The target is a bacterial putative pre-16S rRNA nuclease.

Target sequence: MDILKALGVDYGEVRIGIACSDDLGMFAHPLETVQACEANPIARIAEIIDQKSIEIIVIGMPRSLDGSYGKAAQKVSDFVDKITSAMPTIKVVTQDERFTTTLAQQKLHDAGHSIKSSRHLIDQAAAVEILQSYLDGKKYEPT

Starting nanobody, numbered sequentially along its chain: DVQLVESGGGLVQPGGSLRLSCAASESIANSYLMAWYRQGPGEQRELVAVIYRSGSTRYADSVKGRFTISRDNAKNMVYLLMSNLRPEDTAVYYCNRDFEPPWGQGTQVTVSS

Folding the sequences together gives this model.
């Protein structure tokens, strides 16, 4: 009851990384990469939410290196608006993802993947980091 | 581009029933979902019902227990069975594939005593 089944989302105009929490809300796992131009991303996300009984979406909110919100953040906000319009009962929270994609790239590079061959894995790994950061914050929230 | 043609609307008294139909110009078997929306006068279009590829369904709270969405993939048809209609259900009803354009002309449902 206290822990919601959550979906992590790393939004991009071309590719969207998806991660899912375990049933105990402790660990984020990669799920898939949705191709925005070849798939209907809102409809696919709605299908995943139904299949996995998701109750909350955690979506990354990018910042520029100086900490400001720019055009990328506006695109995420527009995407959240579309999600909320399509699925009005789903909870959506944003998570600051400054540097998250770079970290995911470094982790995959350290494991021996090239940047080109790992682009969809990078999106999923970024979604995992976004969701895991949210889940870790929930564990330490004041009561 | 898929074309969606809604039909089956009309004038009905409160408590009555209607069945809306939506004919799709392309196969809907592999769509992620099909949906019905409605738009009342001066209002924004709102989601009413969804049916996923799995057959799973979801409904707006305002219509739960009264409306049933279904689909016939062989005929490329989507249906909305509306029961126990109320004046608040008066709207133009639109079917939709995968939450994307295009939108059809819709079908008017008017619930009036």
């Amino acid at each position: 009851m206290d822990i919601l089944k959550a979906l992590g989302v790393d939004y991009g105009e071309v590719r969207i990384g998806i991660a899912c929490s375990d049933d105990l809300g402790m660990f984020a796992h990669p799920l898939e990469t949705v191709q925005a131009c070849e798939a209907n991303p809102i409809a696919r996300i709605a299908e995943i939410i139904d299949q996995k009984s998701i109750e909350i979406i955690v979506i990354g909110m990018p910042r520029s290196l100086d900490g400001s919100y720019g055009k990328a953040a506006q695109k995420v906000s527009d995407f959240v608006d579309k999600i909320t319009s399509a699925m009005p009962t789903i909870k959506v929270v944003t998570q600051d993802e400054r540097f998250t994609t770079t970290l995911a790239q470094q982790k995959l590079h350290d494991a021996g993947h090239s940047i080109k061959s790992s682009r969809h894995l990078i999106d999923q790994a970024a979604a995992v980091e976004i969701l895991q950061s949210y889940l870790d914050g929930k564990k330490y929230e004041p009561t | 581009d898929v074309q969606l043609v809604e039909s089956g609307g009309g004038l009905v008294q409160p408590g009555g029933s209607l069945r809306l139909s939506c004919a799709a110009s392309e196969s809907i078997a592999n769509s992620y979902l099909m949906a019905w929306y409605r738009q009342g006068p001066g209002e924004q279009r709102e989601l009413v019902a969804v049916i996923y590829r799995s057959g799973s369904t979801r409904y707006a709270d305002s219509v739960k227990g009264r409306f049933t969405i279904s689909r016939d993939n062989a005929k490329n048809m989507v249906y909305l069975l509306m029961s126990n209609l109320r004046p608040e259900d008066t709207a133009v009803y639109y079917c939709n594939r995968d939450f994307e354009p295009p939108w059809g002309q819709g079908t008017q449902v008017t619930v009036s005593s």

All structures and binding effects here are computed, and none has been tested by experiment.

## Mutant 1: Y32E

Problem: The binder's Y32, in CDR1, rests against target residues A39, A43 and R44. Is the Y32E mutant predicted to bind more tightly than the starting design?

Solution: No, less tightly. The model finds no reliable bound position for it. Glutamate could in principle pair with the target's R44, but losing a large nonpolar surface beside two alanines probably costs more.

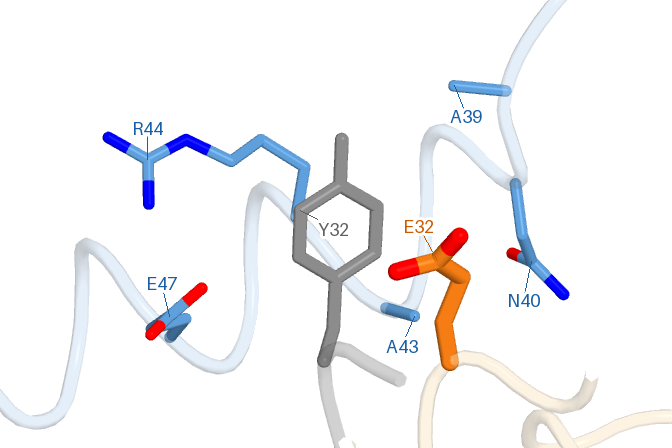
Y32E, with the old side chain in gray, the new one in orange, and target residues A39, N40, A43, R44 and E47 in blue. Here and below, any dashes link polar atoms that lie close in one sampled model; the text goes by what most predictions agree on, which may be fewer bonds.

## Mutant 2: S56G

Problem: S56, in the binder's CDR2, forms a hydrogen bond with the target's D50. Is predicted binding worse or better with S56G?

Solution: Worse. The mutant's placement is uncertain. Glycine has no hydroxyl to offer D50 and may also loosen the loop, and either could explain the decline.

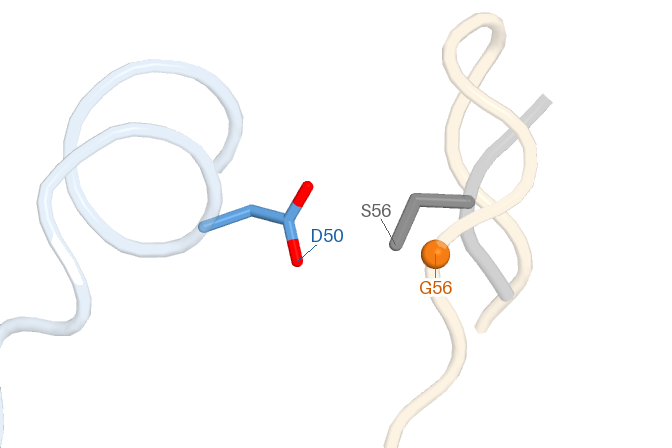
S56G beside the target's D50.

## Mutant 3: D98T+F99Y

Problem: In the binder's CDR3, D98 touches the target's A43, and F99 lies against the target's I42, A43, A46 and A86. Going by the prediction, is D98T+F99Y something I'd regret ordering?

Solution: Probably; modelled binding gets worse. No dependable complex emerges. Threonine removes a charge and branches close to the backbone, while tyrosine adds a hydroxyl, but this pair alone cannot separate their effects.

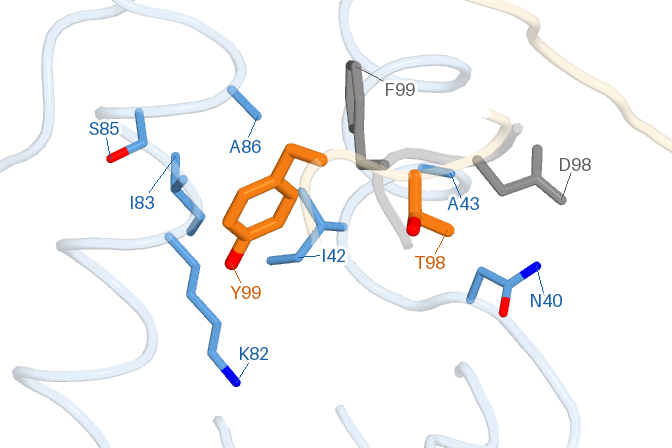
D98T+F99Y overlaid on the earlier design's pose, near target residues including N40, I42, A43 and A86.

## Mutant 4: D98F

Problem: The binder's D98 is a small acidic residue in contact with the target's A43. Is the D98F mutant expected to bind more tightly than the best design so far, which is still the starting one?

Solution: No, less tightly. The model cannot place it with confidence. A neighbouring alanine might seem to invite a hydrophobic partner, but the ring may be too bulky, or the loop may need its acidic group.

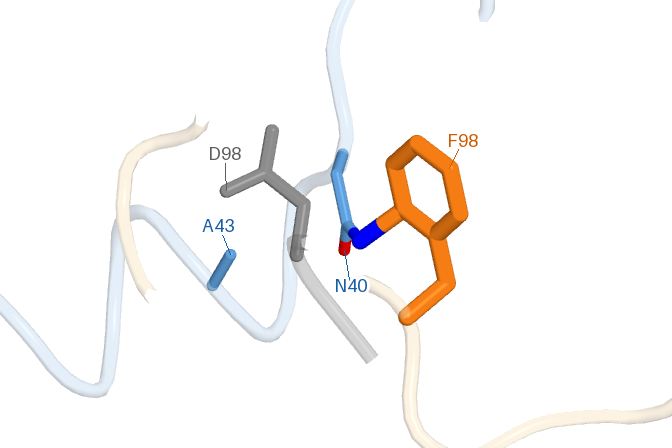
D98F with the target's N40 and A43.

## Mutant 5: F99W

Problem: The binder's F99 covers the nonpolar patch formed by target residues I42, A43, A46 and A86. Is modelled binding worse or better with the larger ring of F99W?

Solution: Worse. There is no trustworthy arrangement from which to read new contacts. The patch plausibly accommodates a single six-membered ring more easily than tryptophan's fused pair.

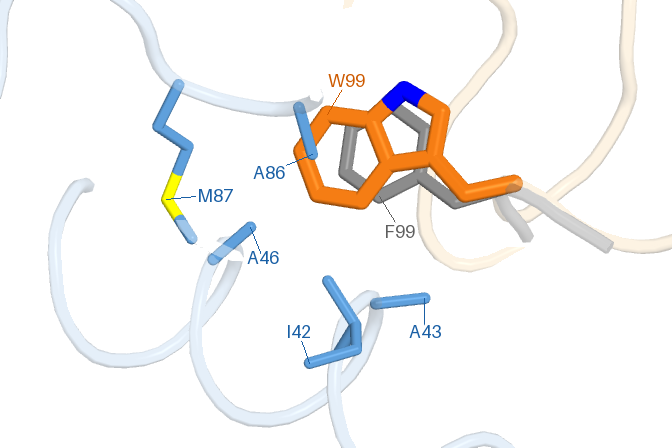
F99W among target residues I42, A43, A46, A86 and M87.

## Mutant 6: Y32R+Y52R

Problem: The binder's Y32 contacts the target's A39, A43 and R44, while its Y52, in CDR2, lies along the target's A46, E47 and D50. Would I expect to regret ordering Y32R+Y52R?

Solution: Probably; predicted binding weakens, and the binding mode is unresolved. Arginine at 52 could attract the target's acids, but at 32 it may be repelled by R44. The pair also removes two rings that likely supply useful packing.

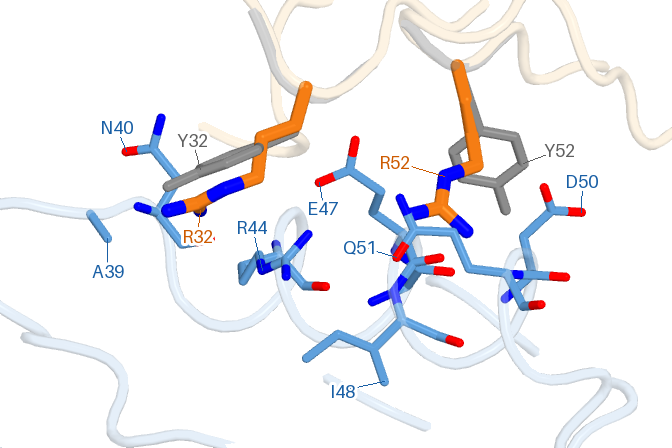
Y32R+Y52R superimposed on the earlier design's pose, with target residues including A39, R44, A46, E47 and D50.

## Mutant 7: Y52G+F99H

Problem: The binder's Y52 and F99 both touch the target's A46, with Y52 also reaching E47 and D50, and F99 reaching I42, A43 and A86. Is Y52G+F99H predicted to bind more tightly than the best design so far?

Solution: No, less tightly. The mutant does not dock convincingly. Glycine deletes one ring and histidine makes the other smaller and more polar, so lost hydrophobic contact at either position may be responsible.

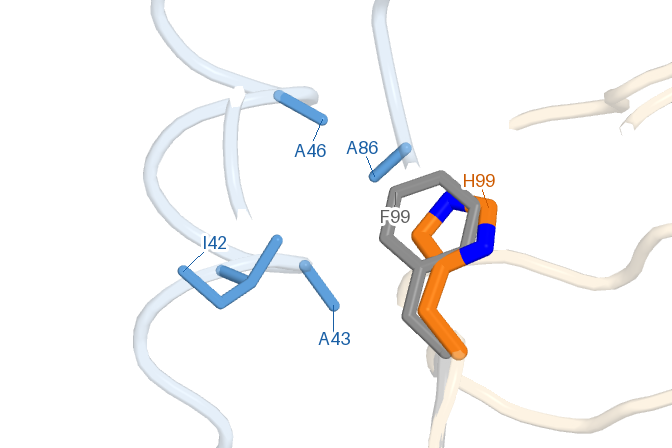
F99H overlaid on the earlier design's pose, beside the target's I42, A43, A46 and A86.

## Mutant 8: R53G+R58K

Problem: Two arginines in the binder's CDR2 form salt bridges, R53 with the target's E47 and R58 with its D50. R53 also sits near the target's positively charged R44. Is computed binding worse or better with R53G+R58K?

Solution: Worse. The modelled complex is too uncertain to interpret. Lysine keeps a positive charge whereas glycine cannot form a salt bridge, so R53G is the likelier cause, although it is not tested alone.

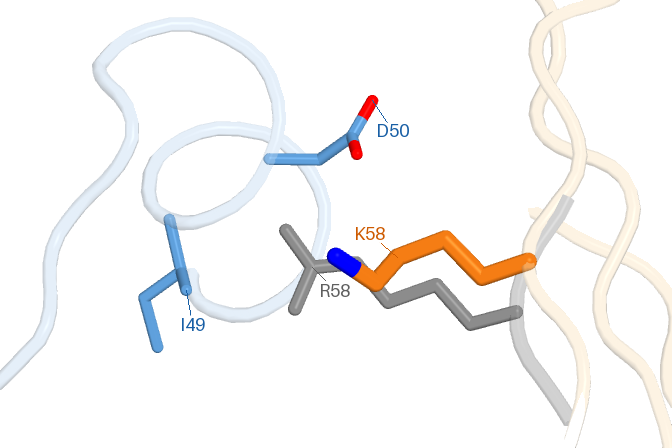
R58K near the target's I49 and D50.

## Mutant 9: L33F+S56K

Problem: The binder's L33, in CDR1, touches the target's A43, and its S56 hydrogen-bonds to the target's D50. On the model's evidence, is L33F+S56K an order I'd regret?

Solution: Probably; binding is expected to get worse. With no clear bound geometry, there is no evidence that the lysine pairs with D50. Both replacements are larger than the originals, and either may crowd the interface.

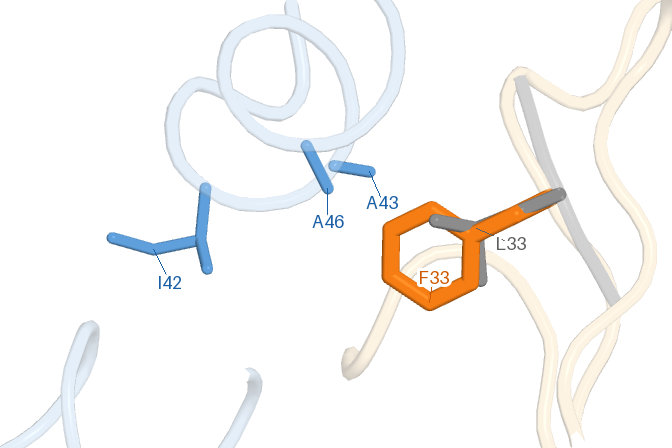
L33F laid onto the earlier design's pose, with the target's I42, A43 and A46.

## Mutant 10: Y32N+D98T

Problem: The binder's Y32 and D98 both meet the target's A43, and Y32 also touches its A39 and R44. Does Y32N+D98T bind more tightly in the model than the best design so far?

Solution: No, it is predicted to bind less tightly, and its position is poorly defined. Small, polar asparagine probably replaces little of the ring's packing. However, D98T is also present in mutant 3 and may contribute to both declines.

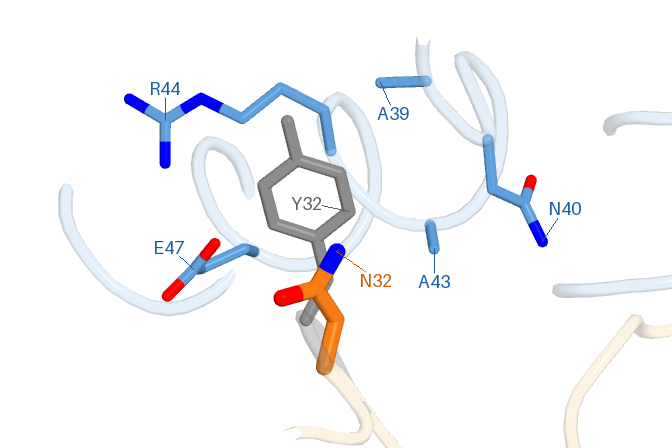
Y32N with target residues A39, N40, A43, R44 and E47.

## Mutant 11: L33F

Problem: The binder's L33 sits against the target's A43. Is predicted binding worse or better with L33F alone?

Solution: Worse. Again the model settles on no credible complex. A rigid ring may not fit where leucine does. This mutation could account for the result of mutant 9, which leaves the effect of S56K unknown.

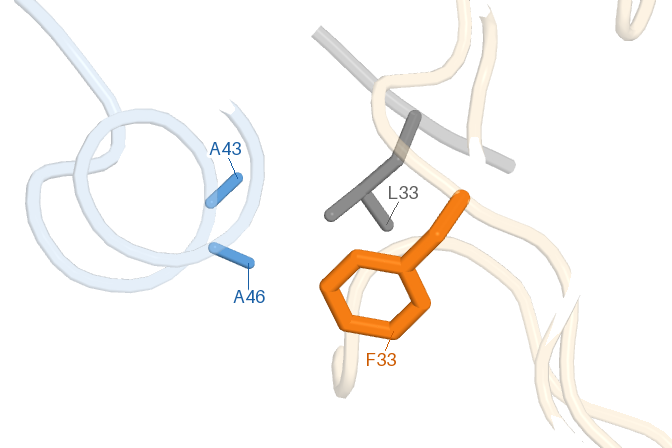
L33F next to the target's A43 and A46.

## Mutant 12: Y52T+R58S

Problem: The binder's Y52 lies across the target's A46, E47 and D50, and its R58 forms a salt bridge with that same D50. Would the prediction make me regret ordering Y52T+R58S?

Solution: Probably; computed binding gets worse, and no new contacts can be assigned reliably. The shorter side chains likely give up both ring packing and a charge pair, though the cost of each is unclear. The starting design remains the best design so far.

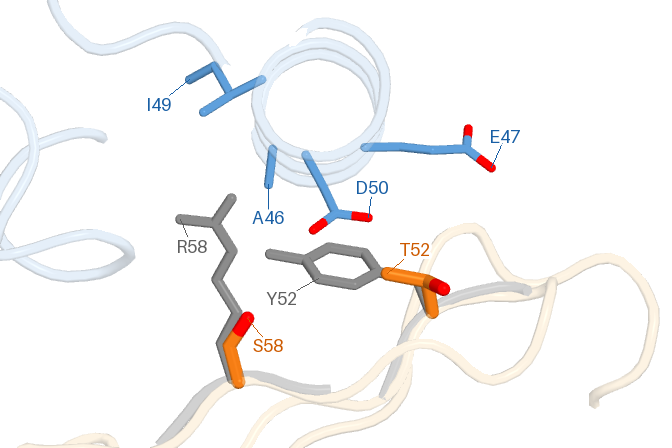
Y52T+R58S superimposed on the earlier design's pose, near the target's A46, E47, I49 and D50.

## Mutant 13: D98E

Problem: The binder's D98 touches the target's A43, and D98E lengthens it by one methylene group. Is this mutant predicted to bind more tightly than the best design so far?

Solution: Yes, more tightly. E98 still touches A43, and now also rests against the target's N40 and makes a backbone hydrogen bond to it. The binder's F99 loses its contact with A43 in this model. Unlike phenylalanine or threonine, glutamate keeps the charge, and its flexible extra length probably helps it reach N40. D98E is carried forward.

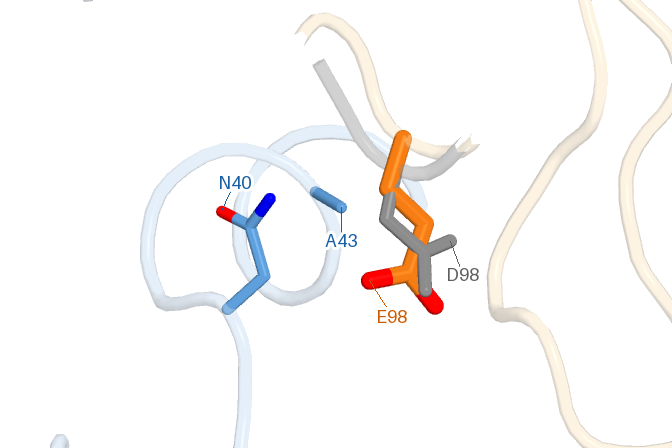
D98E with the target's N40 and A43.

## Mutant 14: Y32I

Problem: In the D98E design, the binder's Y32 contacts target residues A39, A43, R44 and E47. Is modelled binding worse or better with Y32I?

Solution: Better. I32 gives up A39 but stays against A43, R44 and E47, so added contacts do not explain the gain. A compact hydrophobic side chain may fit well against the alanine and the carbon stems of the charged residues. That would agree with the poorer predictions for mutants carrying glutamate, arginine or asparagine here. Y32I is kept.

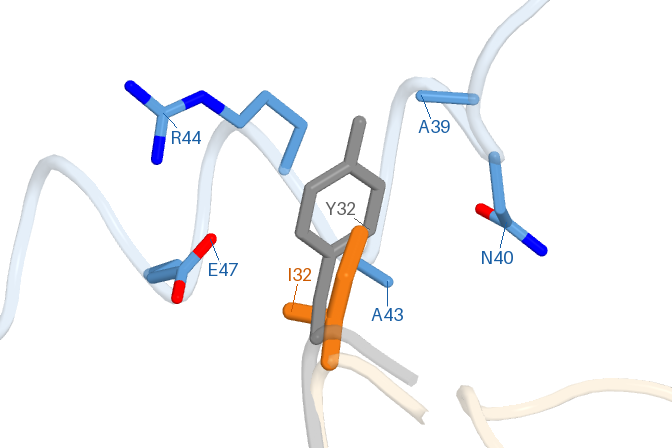
Y32I among target residues A39, N40, A43, R44 and E47.

## Mutant 15: Y52F+S54R

Problem: In the Y32I+D98E design, the binder's Y52 lies along the target's A46, E47 and D50 and hydrogen-bonds to the backbone of A46. Its CDR2 neighbour S54 only grazes D50. Is Y52F+S54R something I'd expect to regret ordering?

Solution: No, it improves predicted binding. F52 loses the hydrogen bond but keeps the ring contacts. R54 forms a salt bridge with the target's E47, although it also approaches the target's positive R44. The new charge pair may outweigh that repulsion, or phenylalanine may sit better than tyrosine. Neither mutation is tested alone, and both are carried forward.

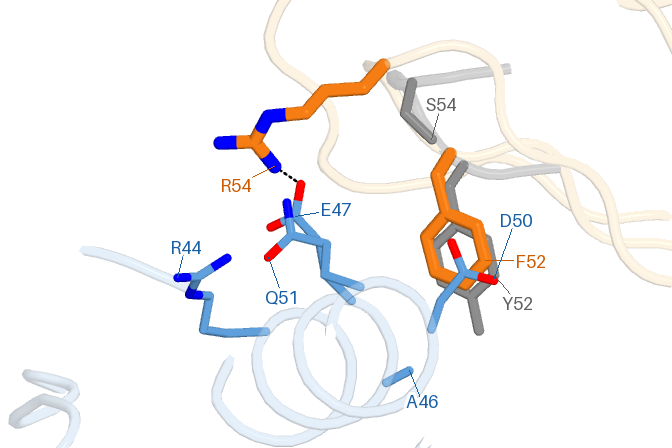
Y52F+S54R with target residues R44, A46, E47, D50 and Q51.

## Mutant 16: R58K

Problem: The binder's R58 now rests against the target's D50 as well as forming a salt bridge with it. Is the R58K mutant predicted to bind more tightly than the best design so far?

Solution: No, about as tightly. K58 keeps the salt bridge without the additional packing, which suggests that charge matters more here than arginine's shape. This also points toward R53G as the problem in mutant 8, though the surrounding sequence differs. R58 stays.

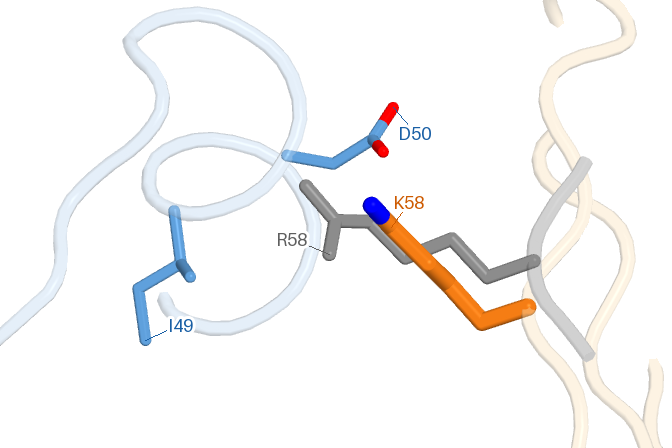
R58K beside the target's I49 and D50.

## Mutant 17: F99Y

Problem: In the best design so far, the binder's F99 touches the target's I42, A46, A86 and, once more, A43. Is computed binding worse or better with F99Y?

Solution: Neither; it is essentially unchanged. Y99 meets the same residues, so the ring appears to do the work while the hydroxyl is tolerated. That makes D98T the stronger suspect in mutant 3, although that mutant has a different parent. F99 is retained.

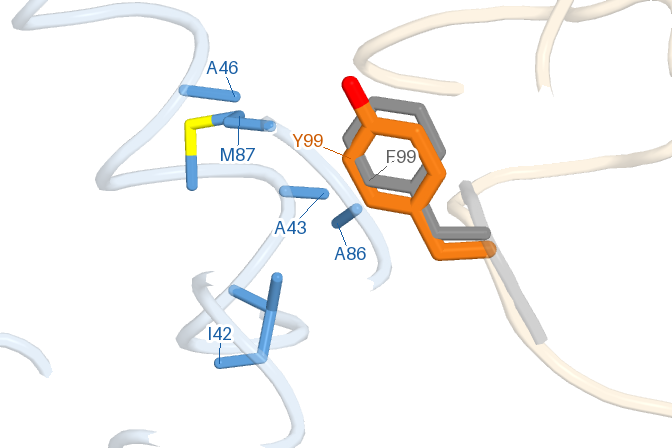
F99Y among target residues I42, A43, A46, A86 and M87.

## What this target wants from a binder

The best design overall is Y32I+Y52F+S54R+D98E. It is predicted to bind far better than the starting nanobody, with moderate confidence in the modelled interface.

Final sequence: DVQLVESGGGLVQPGGSLRLSCAASESIANSILMAWYRQGPGEQRELVAVIFRRGSTRYADSVKGRFTISRDNAKNMVYLLMSNLRPEDTAVYYCNREFEPPWGQGTQVTVSS

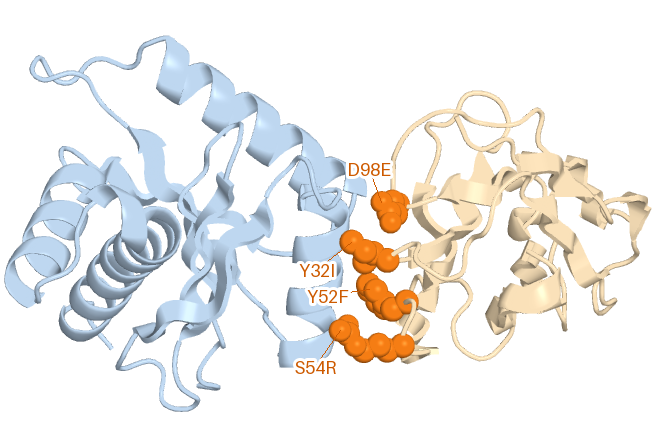
The whole final complex, with the target in pale blue, the binder in pale orange and the side chains that differ from the start as orange spheres.

The site is mostly helical, with a nonpolar patch at target residues I42, A43, A46 and A86 next to the acidic E47 and D50. The predictions favor covering the patch and its border with hydrophobic side chains of the appropriate size: isoleucine at binder position 32, leucine at 33, phenylalanine at 52, and phenylalanine or tyrosine at 99.

Opposite the acids, they favor positive charges and a hydrogen-bond donor in CDR2. The binder's R53 and R54 pair with the target's E47, while S56 and either arginine or lysine at 58 engage the target's D50. In CDR3, glutamates at 98 and 100 rest against the target's loop residue N40, and only E100 hydrogen-bonds to it in the final model.

The predictions argue against phenylalanine at binder positions 33 or 98, tryptophan at 99, glutamate at 32 and glycine at 56. Other polar residues at 32, threonine at 98, histidine at 99, and removal of the ring at 52 or the charges at 53 and 58 also look risky, though that evidence comes only from paired mutations.